Engineer: An arginine on one of the target's helices lies against the framework and CDR2 of our nanobody. The target is a ribosomal subunit interface protein, possibly just one domain of it.

Target sequence: MKVQINTDKNIEGSARLESYFAAETEKSLDRFQDKITRVEIHFGDENGEKFSLHDKKCVIEVRPVKLQPITVTEHAESLEKAFSGALAKAKKSLTTTFEKIKEH

Starting nanobody: EVQLVESGGGLVQAGGSLRLSCAASGSYSSVFVEGWYRQAPGKQRVVVASIFSLGKTQYSNSVKGRFTISRDNAKNTVYLQMNSLKPEDTAVYYCWLLDQDLNEYWGQGTQVTVSS

Analyst: That is target Arg16, near Leu17, Tyr20 and Phe21. The site also includes a loop around Ile11 and a helix carrying Leu79 and Glu80. Numbering is sequential along each chain, without an antibody scheme. These structures and binding effects are model predictions, so experiments could disagree. Each variant is compared with its parent, the best design so far.

Engineer: What does Phe52→Leu + Tyr59→Trp + Leu102→Phe do to the nanobody?

Analyst: Computed binding goes down, and no reliable pose emerges. In the parent, Phe52 rests on target Leu17, Tyr20 and Phe21, Leu102 meets target Thr7, Ile11 and Leu79, and Tyr59 only grazes target Arg16. Either hydrophobic contact may be disturbed, but the mutations cannot be separated.

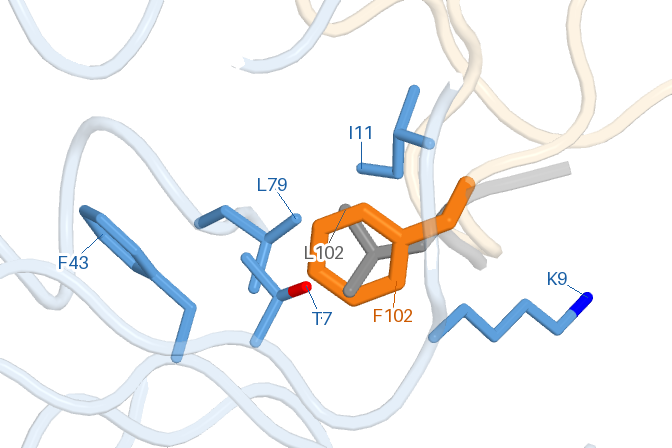
Leu102→Phe near target Thr7, Ile11 and Leu79, with the old side chain gray, the new one orange and target residues blue. Dashes in these pictures mark polar contacts in a single prediction; some don't hold up in repeat predictions, and the text doesn't count them.

Engineer: And Leu102→Glu alone?

Analyst: The predicted effect is negative. Glutamate hydrogen-bonds to the backbone of target Asp8 and Lys9, but leaves Ile11 and Leu79 and approaches Asp8's like charge. The new bonds apparently cannot repay the lost hydrophobic packing.

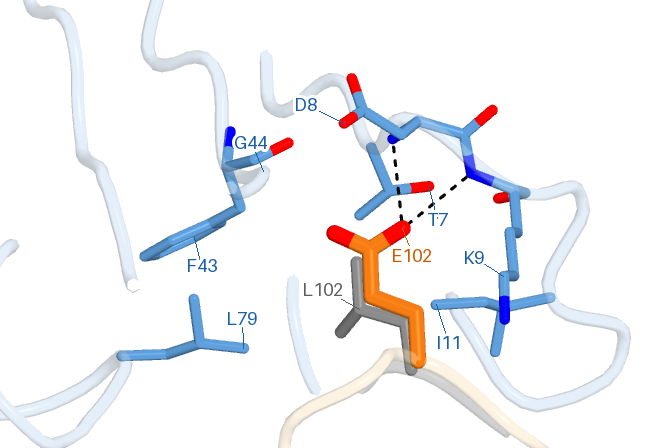
Leu102→Glu with target Asp8, Lys9, Ile11 and Leu79.

Engineer: What about Val33→Phe + Gln58→Ile?

Analyst: The modelled interface improves, and this becomes the parent. Val33 in CDR1 hardly reached target Leu17, whereas phenylalanine lies against both Arg16 and Leu17. In CDR2, Ile58 gives up glutamine's hydrogen bond to target Arg16 but still contacts it and Tyr20. More nonpolar coverage of the helix plausibly helps, though the credit is shared.

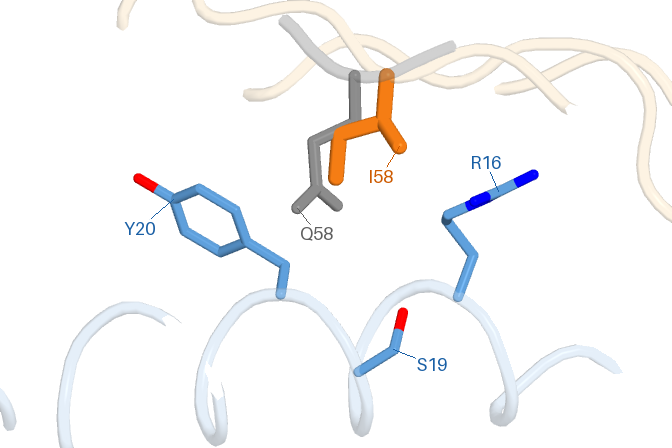
Gln58→Ile beside target Arg16, Ser19 and Tyr20.

Engineer: How does Tyr28→Ile + Phe33→Ser + Ile58→Leu compare?

Analyst: It is computed to be unfavorable. Serine loses the ring's contacts with target Arg16 and Leu17, which seems the likeliest cause. Leu58 keeps isoleucine's partners, and binder position 28 has no lasting target contact either way.

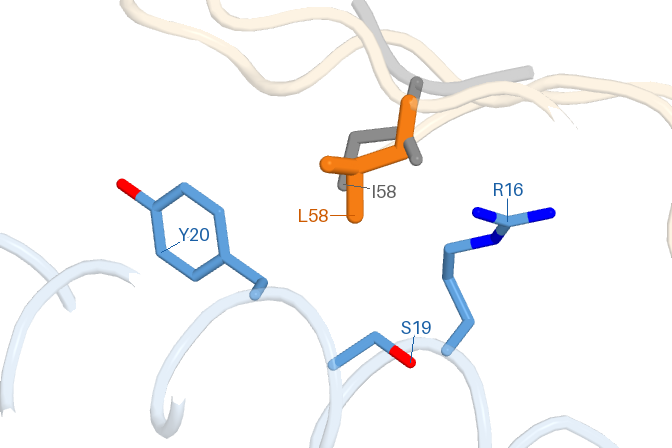
Ile58→Leu beside target Arg16, Ser19 and Tyr20.

Engineer: And Tyr28→Phe by itself?

Analyst: Computed binding is essentially unchanged, so the parent stays. Neither ring steadily touches the target, which may be why the hydroxyl matters little. A salt bridge from binder Lys56 to target Glu24 disappears without evident cost.

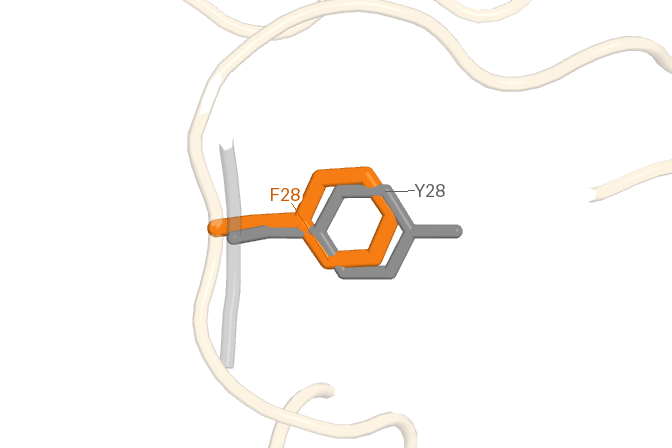
Tyr28→Phe, with no target residue near enough to draw.

Engineer: What happens with Ser50→Asn?

Analyst: Computed binding goes up, and Asn50 is carried forward. This CDR2 serine only brushed target Arg16 in the parent. The longer asparagine lies against it and hydrogen-bonds to it, and framework Ser60 gains a bond to the same arginine. An amide oxygen is a natural acceptor for a guanidinium group, which probably explains the gain.

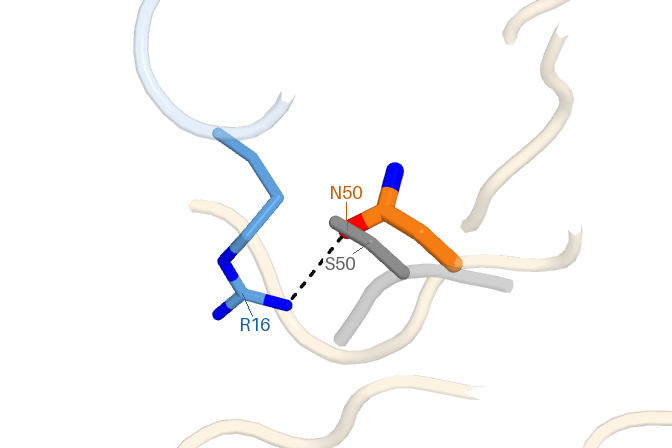
Ser50→Asn next to target Arg16.

Engineer: What comes of Lys56→Arg + Asn103→Asp?

Analyst: The predicted effect is about neutral, and neither is kept. Binder Arg56 adds a hydrogen bond to target Tyr20, which lysine only leaned on. In CDR3, Asp103 turns a hydrogen bond with target Lys9 into a salt bridge. Such polar contacts may gain little over contact with water.

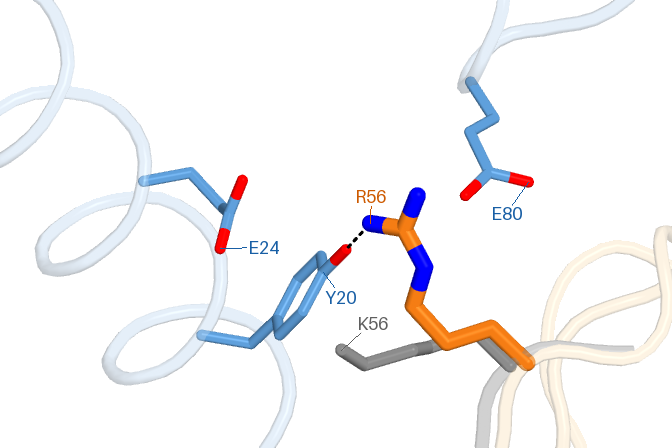
Binder Lys56→Arg with target Tyr20, Glu24 and Glu80.

Engineer: How about Phe32→Trp + Asp101→Asn?

Analyst: The modelled interface deteriorates. Tryptophan keeps phenylalanine's contacts with target Leu17, Phe21, Leu79 and Glu80, and also reaches Phe43. Asn101 escapes the like charge of target Asp45, but its link to target Lys56 drops from salt bridge to hydrogen bond. Either crowding or the lost charge pair could be responsible.

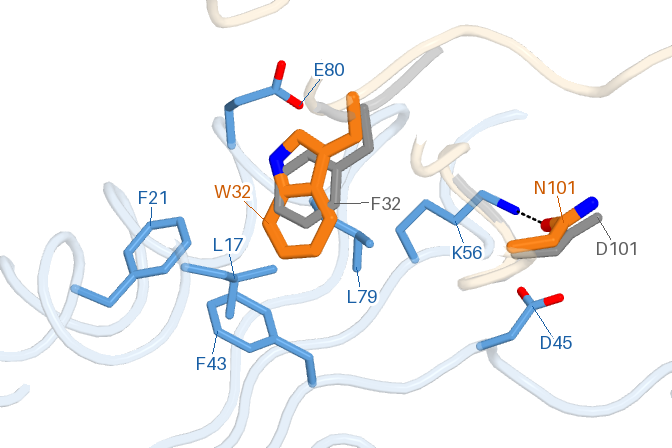
Phe32→Trp + Asp101→Asn among target Leu17, Phe21, Phe43, Lys56 and Leu79.

Engineer: And Phe52→Gln + Asn103→Arg?

Analyst: Computed binding falls sharply, leaving no dependable pose. The parent's Phe52 sits against target Tyr20 and Phe21, while Asn103 bonds to target Lys9. A polar amide probably replaces that aromatic packing poorly, though this pair cannot isolate it.

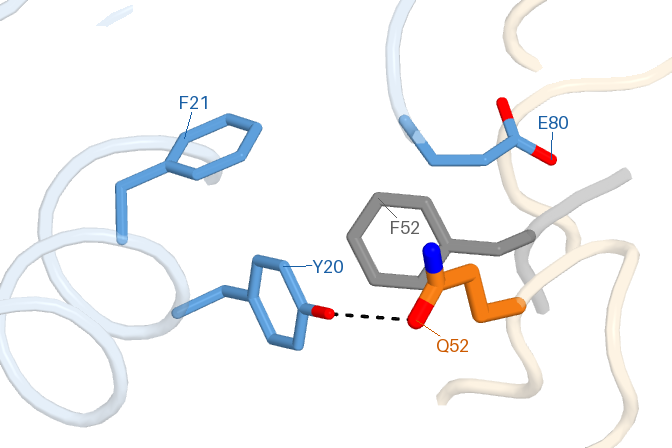
Phe52→Gln near target Tyr20, Phe21 and Glu80.

Engineer: What does Phe32→Leu + Leu98→Arg + Leu102→Asp give?

Analyst: A strongly negative predicted effect, with the nanobody's placement uncertain. In the parent, Leu98 touches target Ile11, and Leu102 reaches target Phe43 and Leu79. Putting charges there while shrinking Phe32 would plausibly undo the hydrophobic center of the interface.

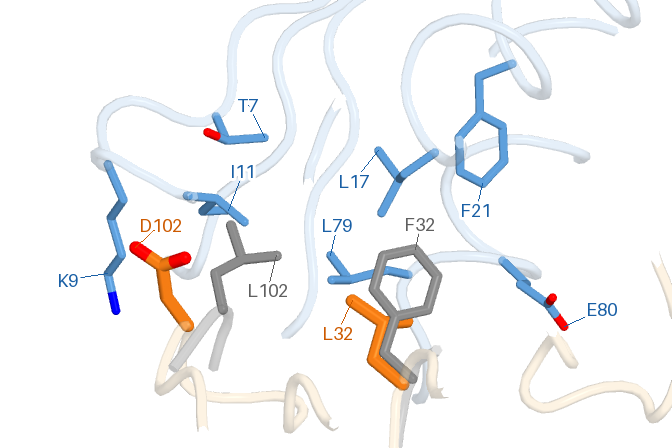
Phe32→Leu + Leu102→Asp, overlaid on the parent's pose, near target Ile11, Leu17, Phe21 and Leu79.

Engineer: How does Leu54→Ile + Asn103→Gly + Glu104→Asp fare?

Analyst: It is computed to be highly unfavorable, and the pose is unresolved. The parent's Leu54 only skims target Glu80, but Glu104 hydrogen-bonds to the backbone of target Glu12 and Gly13. Shorter aspartate may not reach, while glycine removes the side chain that met target Lys9 and could loosen CDR3.

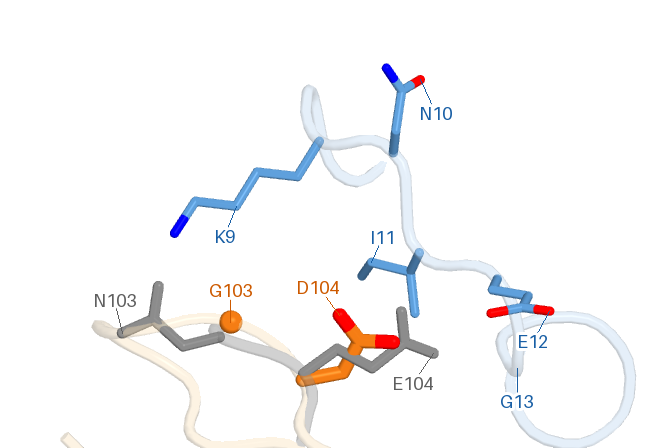
Glu104→Asp + Asn103→Gly, overlaid on the parent's pose, along the target loop from Lys9 to Gly13.

Engineer: And Asn103→Phe + Glu104→Lys?

Analyst: The modelled interface deteriorates badly. Phe103 touches target Lys9 without asparagine's hydrogen bond. Lys104 removes the like-charge pairing with target Glu12, yet loses the backbone bonds and the contact with target Ile11. A carboxylate can accept bonds from backbone NH groups and lysine cannot, which may outweigh charge matching.

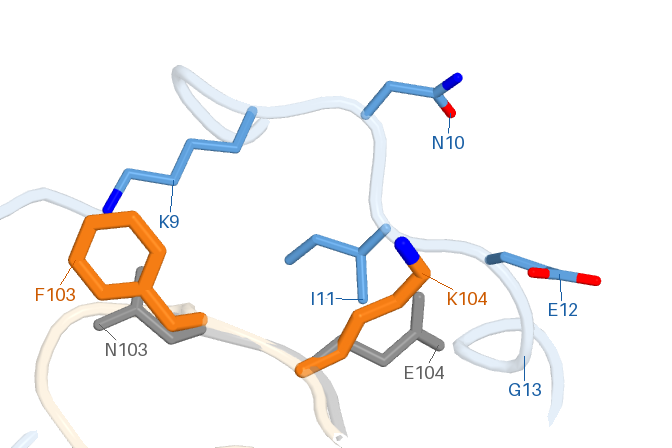
Glu104→Lys + Asn103→Phe along the target loop from Lys9 to Gly13.

Engineer: What about Phe32→Leu + Leu102→Trp?

Analyst: Computed binding goes down. Leu32 retains only target Leu79, losing Leu17, Phe21 and Glu80. Trp102 extends to target Ile11 and Leu17, while binder Asn103 and Trp106 lose their hydrogen bonds to the target loop. Bulk at one position apparently fails to make up for a smaller side chain at the other.

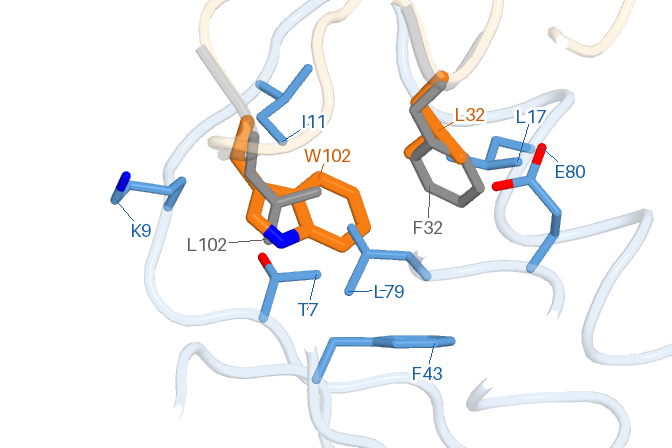
Leu102→Trp + Phe32→Leu with target Ile11, Leu17, Phe43 and Leu79.

Engineer: What follows from Ser53→Gly + Gln100→Asn + Asn103→Arg?

Analyst: The predicted effect is positive, making this the parent. Gly53, like serine, scarcely meets target Glu80. Asn100 keeps glutamine's contact with target Ser78 and its bond to the Leu79 backbone, and adds contact with target Lys56. Arg103 loses the bond to target Lys9 and nears the like charge of Lys50, so its contacts explain no gain. Binder Phe32, Phe52 and Leu54 newly touch target Phe43, Leu17 and Lys81 respectively, suggesting a snugger overall fit.

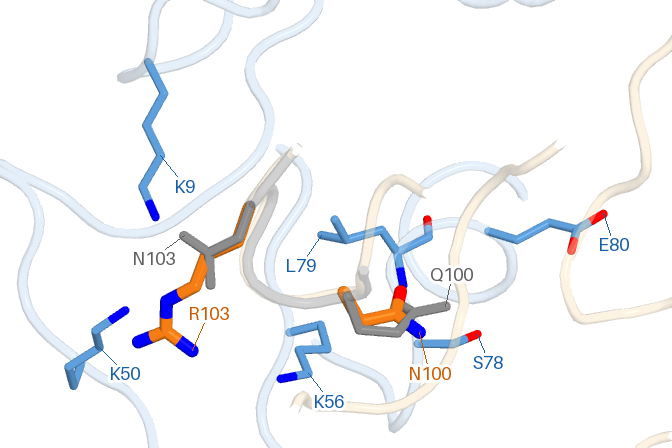
Gln100→Asn + Asn103→Arg with target Lys9, Lys50, Lys56, Ser78 and Leu79.

Engineer: And Phe32→Tyr + Glu104→Arg?

Analyst: Computed binding drops steeply, and no convincing pose remains. Tyrosine would bring a hydroxyl into Phe32's largely nonpolar surroundings, and arginine cannot accept hydrogen bonds from the target backbone as Glu104 presumably does. Either could account for it.

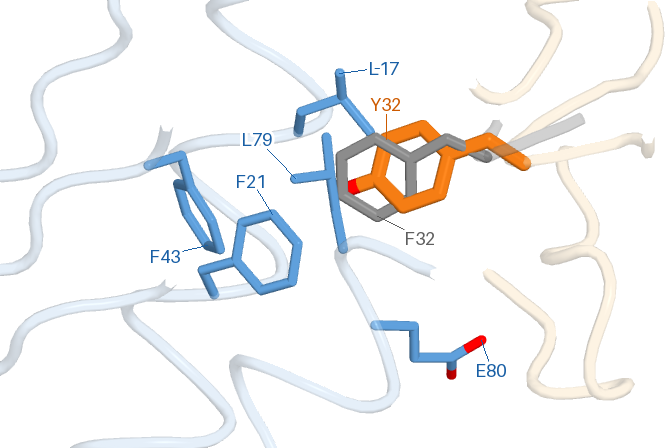
Phe32→Tyr among target Leu17, Phe21, Phe43, Leu79 and Glu80.

Engineer: How about Phe32→Val + Phe52→Leu + Arg103→Glu?

Analyst: This is computed to be very unfavorable. Val32 holds only target Leu79, and Leu52 loses target Leu17 and Phe21. Glu103 forms a salt bridge with target Lys9, but that seems poor compensation for removing both rings from the hydrophobic patch.

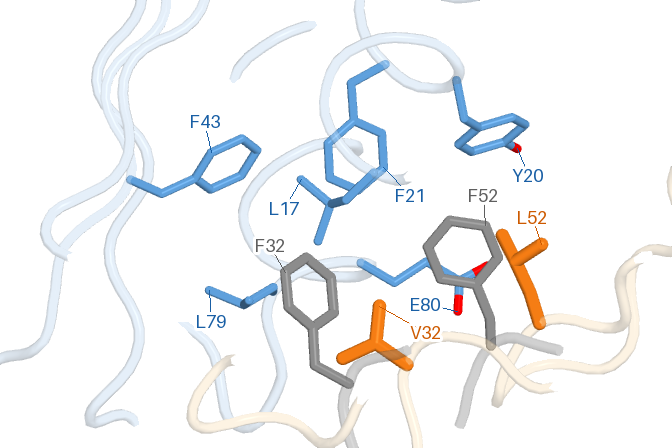
Phe32→Val + Phe52→Leu with target Leu17, Tyr20, Phe21, Phe43 and Leu79.

Engineer: What does Leu102→His do?

Analyst: The predicted effect is strongly negative. Histidine touches the same target residues as leucine, namely Thr7, Lys9, Ile11, Phe43 and Leu79, so the contacts alone don't explain it. Burying polar ring nitrogens without partners may be the cost.

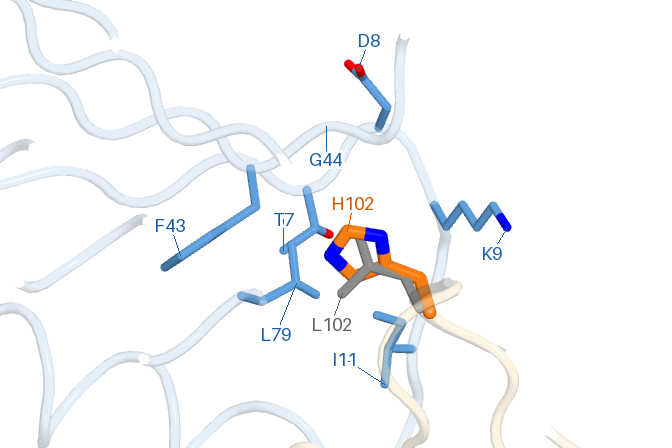
Leu102→His with target Thr7, Lys9, Ile11, Phe43 and Leu79.

Engineer: And Phe33→Val + Asn100→Gln + Arg103→Asn?

Analyst: The modelled interface deteriorates greatly with these returns to starting residues. Gln100 and Asn103 regain hydrogen bonds to target Glu80 and Lys9. However, Val33 leaves target Arg16 and barely reaches Leu17, Gln100 loses target Lys56, and binder Phe32 loses target Phe43. Packing again appears to count for more than added polar bonds.

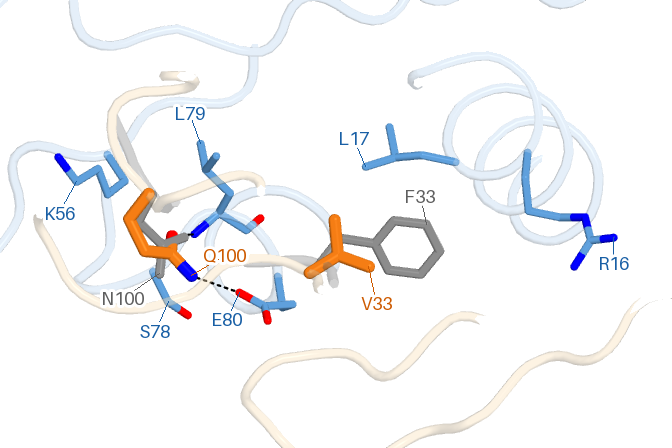
Asn100→Gln + Phe33→Val with target Arg16, Leu17, Lys56, Leu79 and Glu80.

Engineer: Which design comes out best overall?

Analyst: The one carrying Val33→Phe + Ser50→Asn + Ser53→Gly + Gln58→Ile + Gln100→Asn + Asn103→Arg. Its computed binding is far above the starting design's, and its interface is confidently predicted.

Final nanobody: EVQLVESGGGLVQAGGSLRLSCAASGSYSSVFFEGWYRQAPGKQRVVVANIFGLGKTIYSNSVKGRFTISRDNAKNTVYLQMNSLKPEDTAVYYCWLLDNDLREYWGQGTQVTVSS

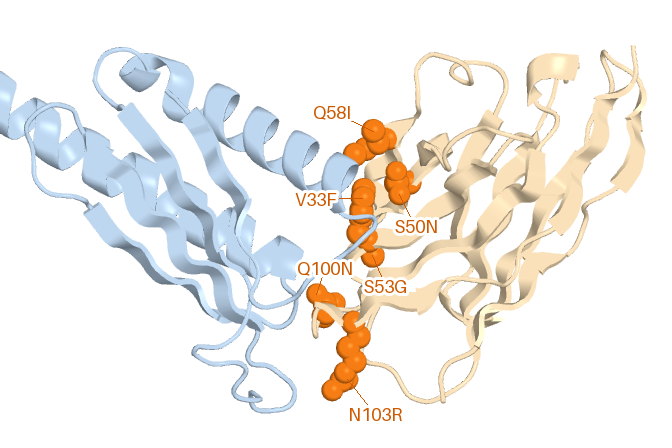
The final complex, with the target pale blue, the binder pale orange and side chains that differ from the start as orange spheres.

Engineer: So what does this target want from a binder?

Analyst: The predictions favor a hydrophobic center: binder Phe32 and Phe52 over target Leu17 and Phe21, and Leu102 against target Ile11, Phe43 and Leu79. Around target Arg16, they favor nonpolar cover from Phe33 and Ile58, with Asn50 as a hydrogen-bond acceptor. At the edges, they favor binder Glu104 on the target loop's backbone, Asp101 paired with target Lys56, and Asn100 at the Leu79 backbone.

They argue against polar or charged side chains at binder position 102, smaller ones at 32, 33 or 52, and shortening or reversing the charge of Glu104. Extra bulk at 32 or 102 shows no predicted benefit, and neither do salt bridges to target Lys9. Only the preferences at 50 and 102 rest on single mutations, so the others are less certain.